Mutating a nanobody against eIF1

A tyrosine on a surface loop of eukaryotic translation initiation factor eIF1 marks the site this nanobody covers, with a glutamate beside it and short helical stretches nearby. All structures and outcomes described here come from computation, and none has been measured in an experiment.

Target sequence: MSIQNLNTRDPFADAIKGNDDDIQDGLVHIRIQQRNGRKTLTTVQGLSAEYDLKKIVRSCKKEFACNGTVIEHPEYGEVLQLQGDQRENICQWLTKVGLAKPDQLKVHGF

Starting nanobody: QVQLVESGGGLVQPGGSLRLSCVASGFTVSDYVMNWFRQAPGKEREFVAGVLRIPSLTYYADSVKGRFTVSRDDAKNTVYLQMNSLKPEDTGVYYCKRYEFDRRYDLWGQGTQVTVSS

Predicted structure:
């Protein structure tokens, strides 16, 4: 998979690009992806570096009763990865706990 | 207008305890994530502890976990930091901060000095 072309040609990124490139645009980006055609994963990109994401993912795993981890991405840095379609759960949780406002969240893939 | 005022700092011997207070004006602390940071001389501010909007969700730097407790009293619009088993490396100015996702809008107090000295 070409990192270069896939990121710049993502239809949701193009639809969102009324402003800036979606890298480091001051939003939390929540995406789903399917690996090997079987399982859905939810990724959360752009959370504040003020908190250790390993501690954040531990709280999410407990709250959503799912697996999760922190991955390193060459361009985005640390990204939360949760098993399943957790888009609604993570949006509600981030807002409820105060880590992001609704207008700071961008949900892709609907 | 909006502000945070820390108090409760002082000089204490190693192994001692202090309780810091952060009183907020102009906004309701329970609507926000509230954090404590500290700064030793010549060093950058470092995260110490925080309480999220759900008060049972607290986070601690590894260096203070088990010794410090962050809490919030919503009726007094105040955030506390209970510091036990203090060490010389805990010395510094302690700041209360209202978290903002956009760091340009962070609200900081002026700080309270904590000195741990034998």
């Amino acid at each position: 998979m070409s990192i270069q072309n896939l990121n710049t040609r993502d239809p949701f990124a193009d639809a969102i690009k009324g402003n800036d490139d979606d890298i480091q645009d001051g939003l939390v980006h929540i995406r789903i992806q399917q690996r090997n055609g079987r399982k859905t994963l939810t990724t959360v990109q752009g959370l504040s570096a003020e908190y250790d994401l390993k501690k954040i993912v531990r709280s999410c795993k407990k709250e959503f009763a799912c697996n999760g981890t922190v991955i390193e991405h060459p361009e985005y840095g640390e990204v939360l990865q949760l098993q399943g379609d957790q888009r609604e759960n993570i949006c509600q949780w981030l807002t409820k706990v105060g880590l992001a406002k609704p207008d700071q969240l961008k949900v892709h893939g609907f | 207008q909006v502000q945070l005022v820390e108090s409760g700092g002082g000089l204490v011997q190693p192994g001692g305890s202090l309780r810091l207070s952060c009183v907020a004006s102009g906004f309701t602390v329970s609507d926000y994530v509230m954090n404590w940071f500290r700064q030793a001389p010549g060093k950058e501010r470092e995260f110490v502890a925080g309480v999220l909007r759900i008060p049972s969700l607290t986070y601690y730097a590894d260096s203070v976990k088990g010794r410090f407790t962050v809490s919030r009293d919503d009726a007094k619009n105040t955030v506390y930091l209970q510091m036990n088993s203090l060490k010389p490396e805990d010395t510094g100015v302690y700041y209360c901060k209202r978290y903002e996702f956009d760091r340009r809008y962070d609200l900081w107090g002026q700080g309270t000095q904590v000195t741990v000295s034998s």

Numbering runs sequentially along each chain, without an antibody scheme. The tyrosine is target Y51 and its neighbour is E50. Each mutant is made from the current lead, the best design so far, and compared with it.

1. Judged against the starting design, the Y99->N mutant has a far looser predicted hold on the target. In CDR3, binder Y99 lies against target S48, Y51 and L99 and hydrogen bonds to the L99 backbone. The mutant cannot be placed reliably, but asparagine is probably too short to supply both the ring's surface and the hydroxyl's reach.

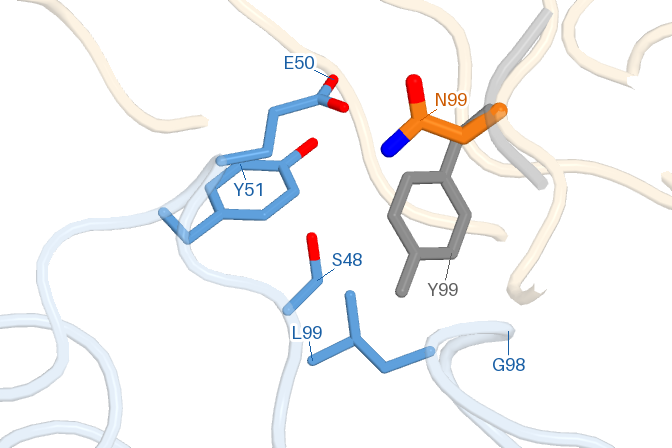
Y99->N laid onto the earlier pose near target S48, Y51 and L99, with the old side chain gray, the new one orange and target residues blue. These views use one predicted model apiece and draw its polar contacts as dashes; the description keeps to bonds found in a majority of the models.

2. V33->L is flagged for a large predicted loss of affinity. Binder V33, in CDR1, touches target Y51 and G98, and with leucine no dependable binding arrangement emerges. Both side chains are hydrophobic, so the likely difficulty is finding room for the longer one.

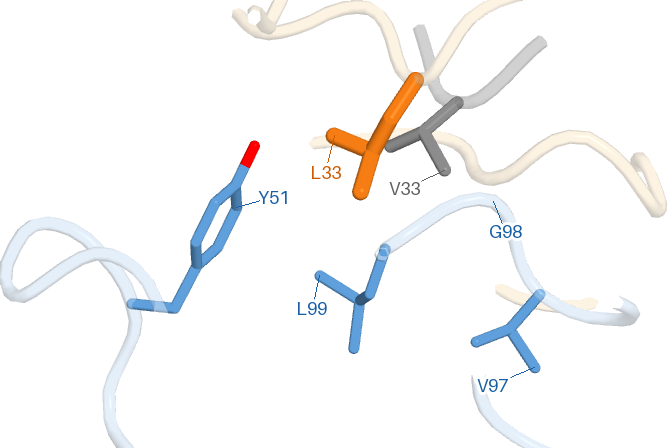
V33->L with target Y51, V97, G98 and L99.

3. For Y99->R, computed affinity is far lower than the current lead's. Arginine has length and hydrogen bond donors, yet the model cannot settle on a complex. A flexible, charged chain seems a poor substitute for a flat ring among target S48, Y51 and L99.

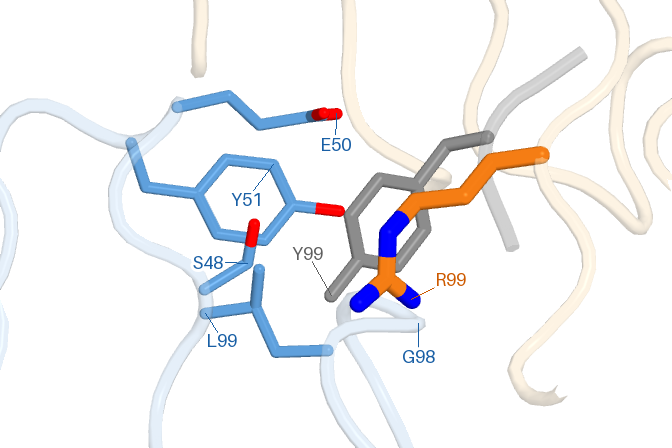
Y99->R with target S48, E50, Y51 and L99.

4. In the V33->D mutant, the modelled hold is much weaker. Its position on the target is uncertain, so new contacts cannot be read. Aspartate is close to valine in size, but burying its charge against target Y51 and G98 would plausibly cost favorable interactions with water.

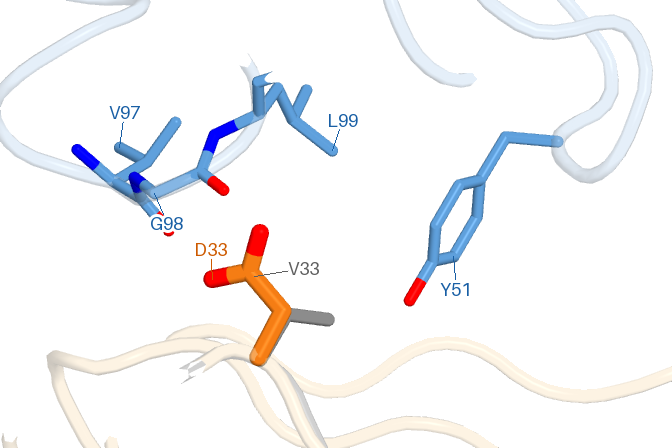
V33->D laid onto the earlier pose beside target Y51 and G98.

5. For this binder, I54->L is predicted to be roughly binding-neutral. In CDR2, isoleucine rests against target K96; leucine touches K96 and V97, while binder L57 picks up target W93. Added contacts need not mean a better design, and the current lead stays.

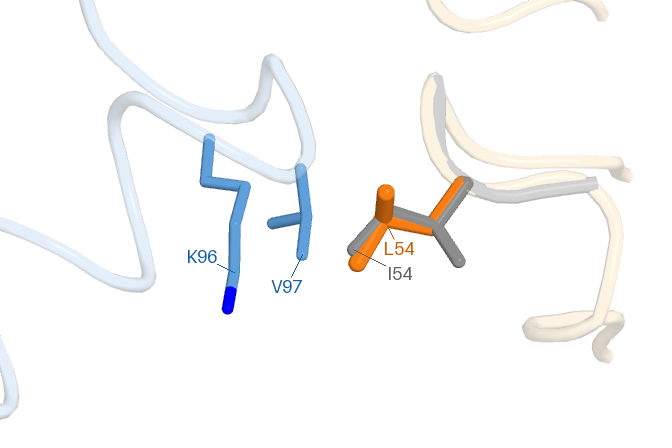
I54->L with target K96 and V97.

6. Judged against the current lead, F101->L gives a firmer predicted hold. The CDR3 phenylalanine touches target G26, L27, V28 and Q104. Leucine keeps V28 and Q104 and trades the others for L47 and S48, while binder E100 gains a salt bridge to target K101. The smaller side chain may let the loop seat more comfortably. This mutant becomes the current lead.

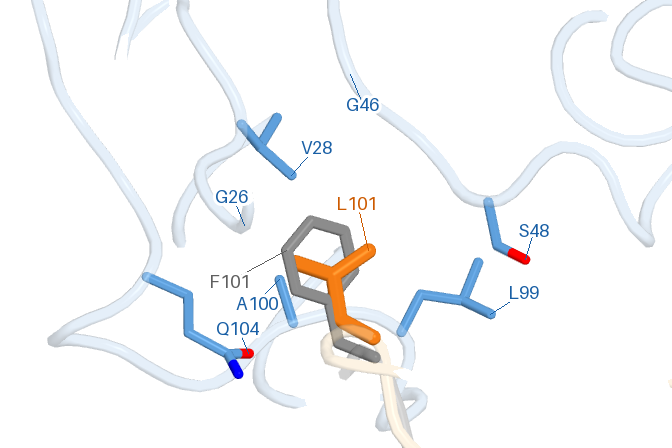
F101->L with target G26, V28, S48 and Q104.

7. Y99->R, now alongside binder L101, is flagged for a large drop in computed affinity. The tyrosine here touches target E50 as well as S48, Y51 and L99, and keeps its backbone hydrogen bond. Arginine could in principle pair with E50, but again no trustworthy complex forms, which suggests that nearby opposite charge cannot replace the ring's fit.

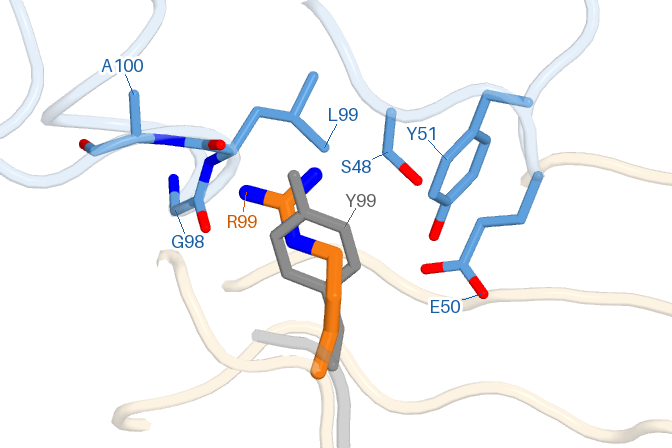
Y99->R laid onto the earlier pose near target S48, E50, Y51 and L99.

8. With L52->N, predicted affinity is far lower. Binder L52, in CDR2, makes hydrophobic contact with target Y51 and V97. The mutant's placement is unresolved, but a polar amide of similar size is probably ill suited to these nonpolar surfaces.

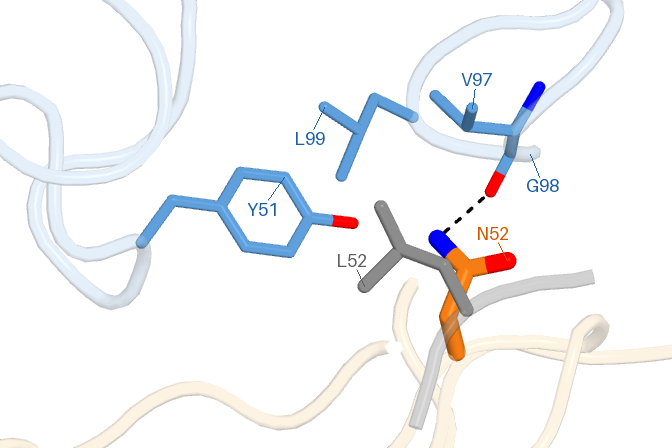
L52->N with target Y51, V97 and L99.

9. In the N35->I mutant, the computed hold is weaker. Binder N35, in CDR1, both touches target Y51 and hydrogen bonds to it. Isoleucine keeps the contact but cannot make the bond, and binder Y99 loses touch with target E50. The small amide appears to offer something that a hydrocarbon does not.

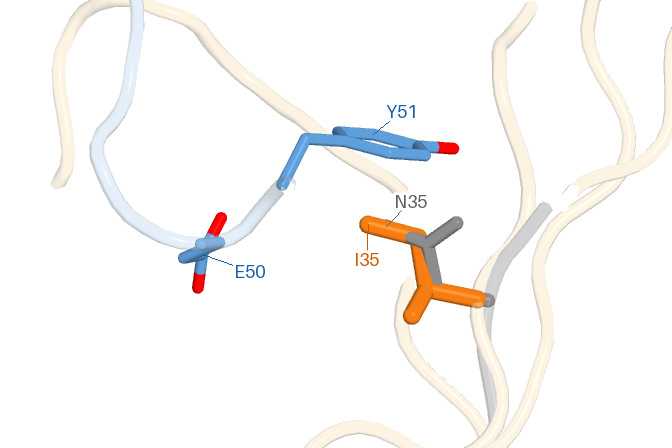
N35->I with target E50 and Y51.

10. For this binder, Y59->Q hinders predicted binding. The CDR2 tyrosine lies against target Y51, K55 and I56 and hydrogen bonds to target S59. Glutamine keeps Y51 and K55 and bonds to the backbone of target D52, but gives up I56 and S59. Elsewhere, binder L101 gains target G26, binder F47 leaves Y51, and binder D62 loses its salt bridge to K55. The new bond apparently cannot repay these losses.

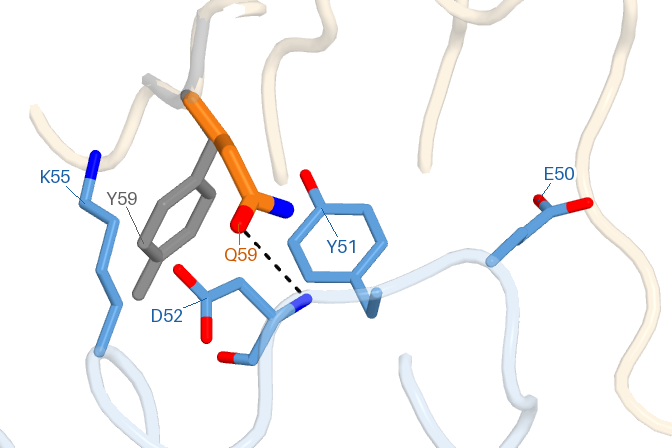
Y59->Q, with the old binder laid onto the new pose, near target Y51, D52 and K55.

11. Judged against the current lead, V33->P has a firmer modelled hold. Valine at this stage touches only target G98, and so does proline; binder L101 gains target G26, while binder Y59 loses Y51. These contacts do not explain the gain. Proline is compact and uncharged, and may steady CDR1 by restricting its backbone. The current lead now carries both P33 and L101.

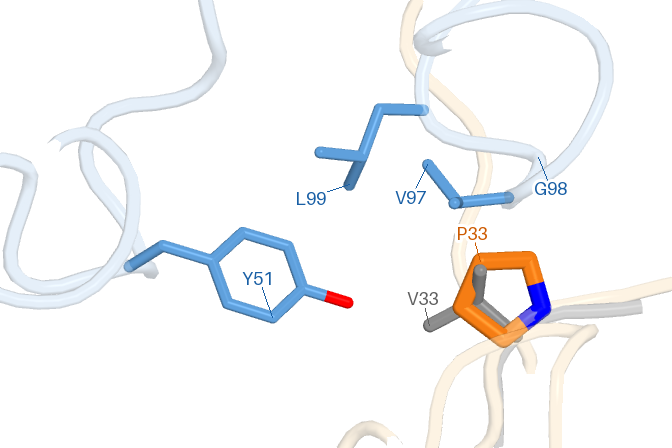
V33->P with target Y51, V97 and G98.

12. N35->Y is flagged for a large predicted affinity loss. In the current lead, asparagine hydrogen bonds to target E50 and Y51, whereas tyrosine merely touches Y51. Binder F47 and L52 both lose Y51, and binder Y60 loses its backbone hydrogen bond to target K55, although binder R103 gains a salt bridge to E50. The bulky ring probably pushes its neighbours off the target.

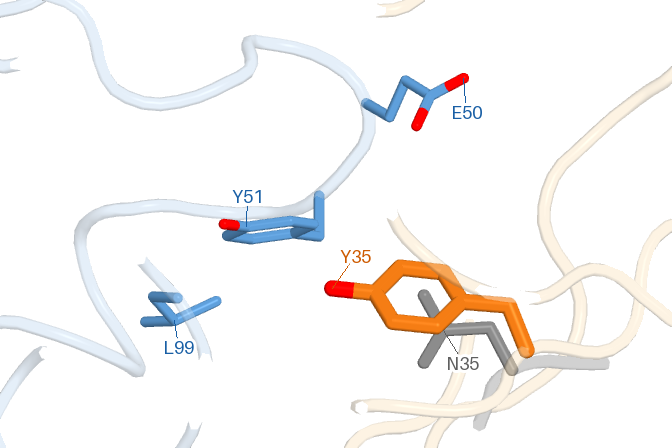
N35->Y with target E50, Y51 and L99.

13. For N35->H, computed affinity is far lower. Histidine keeps the contact and hydrogen bond with target Y51 but loses the bond to E50. Binder F47 leaves Y51 and binder Y99 leaves E50, while binder Y59 regains Y51. Bonding to Y51 is thus not enough. Both rings fare worse than isoleucine did, suggesting that size matters here along with polarity.

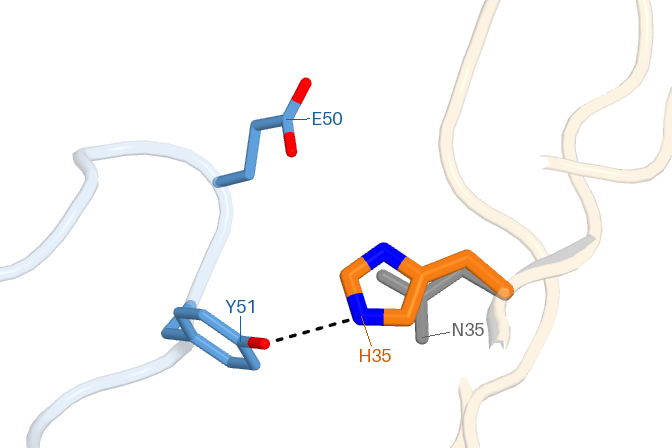
N35->H, with the old binder laid onto the new pose, beside target E50 and Y51.

14. In the L52->I mutant, the predicted hold is weaker. Leucine now reaches target Y51, V97 and L99, while isoleucine reaches only V97. Binder L57 also loses V97, though binder L101 gains target A100. Since asparagine also lost ground here, the position seems to need leucine's shape as well as its nonpolar character.

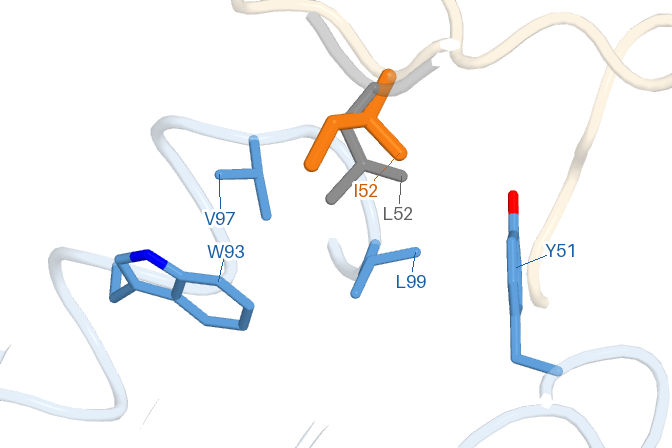
L52->I with target Y51, W93, V97 and L99.

15. For this binder, R53->P is expected to hinder binding severely. Binder R53, in CDR2, hydrogen bonds to the backbone of target T95 and K96, shares a backbone-to-backbone bond with V97, and lies against V97 and G98. The mutant yields no credible complex. Proline lacks both arginine's donors and a backbone NH, so it probably dismantles this network.

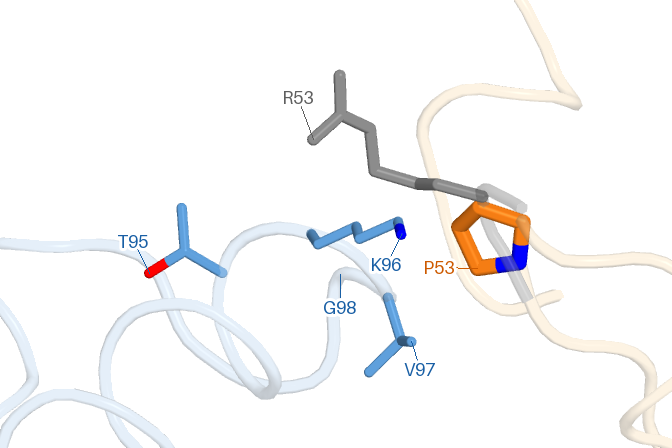
R53->P with target T95, K96, V97 and G98.

16. Judged against the current lead, P33->E has a far looser predicted hold. Proline sits against target G98, and with glutamate the binder's placement becomes uncertain. Glutamate combines the length of leucine with the charge of aspartate, the likely liabilities of those earlier mutations.

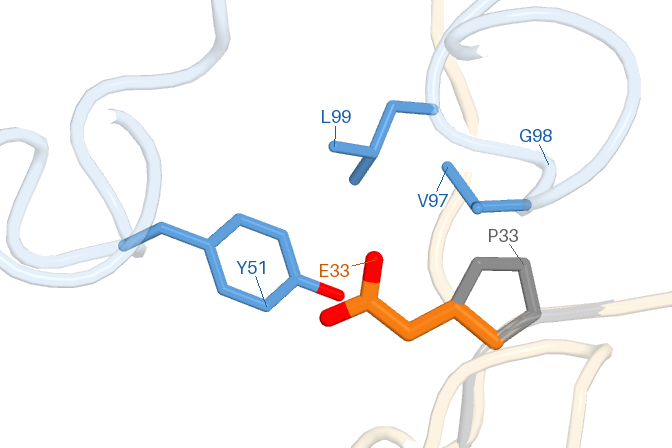
P33->E laid onto the earlier pose near target Y51 and G98.

17. D102->L is flagged as making little difference to predicted affinity. The CDR3 aspartate only grazes target Q104. Leucine meets target G26 instead, while binder L101 loses target L27. The exchange seems to even out at this edge of the interface, and the current lead stays.

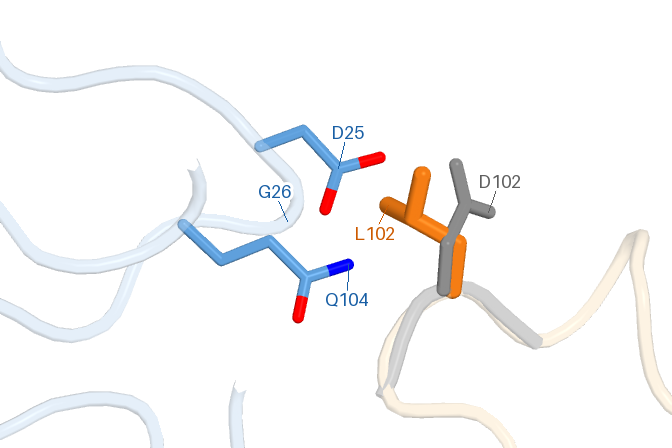
D102->L with target D25, G26 and Q104.

The best design overall is the mutant from step 11, carrying F101->L and V33->P. Its interface is modelled with confidence, and it is predicted to bind far better than the starting nanobody.

Final sequence: QVQLVESGGGLVQPGGSLRLSCVASGFTVSDYPMNWFRQAPGKEREFVAGVLRIPSLTYYADSVKGRFTVSRDDAKNTVYLQMNSLKPEDTGVYYCKRYELDRRYDLWGQGTQVTVSS

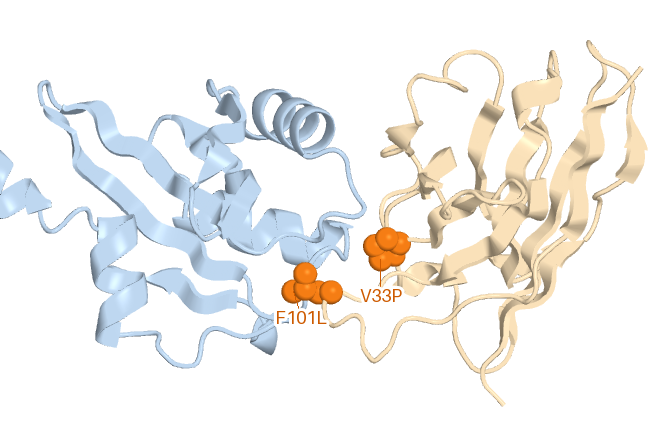
The final complex, with the target pale blue, the binder pale orange and the side chains that differ from the start as orange spheres.

The predictions favor a binder that closely surrounds target Y51 and the stretch from T95 to L99. On the binder, that means tyrosine at 99 for ring contact and a backbone hydrogen bond, a small amide at 35 for target E50 and Y51, and leucine at 52 for the hydrophobic patch. Binder R53 supplies bonds to the target's backbone, and binder Y59 reaches the helix bearing K55, I56 and S59. Salt bridges from binder D62, K97 and E100 to target K55, E50 and K101, respectively, accompany this core, though none is tested directly.

Binder position 33 does best with compact, uncharged proline, and position 101 prefers leucine to phenylalanine, while 54 and 102 accept leucine without clear benefit. The predictions argue against extra length or negative charge at 33, rings or isoleucine at 35, a polar or differently branched side chain at 52, proline at 53, and exchanging either tyrosine, 59 or 99, for a flexible polar residue.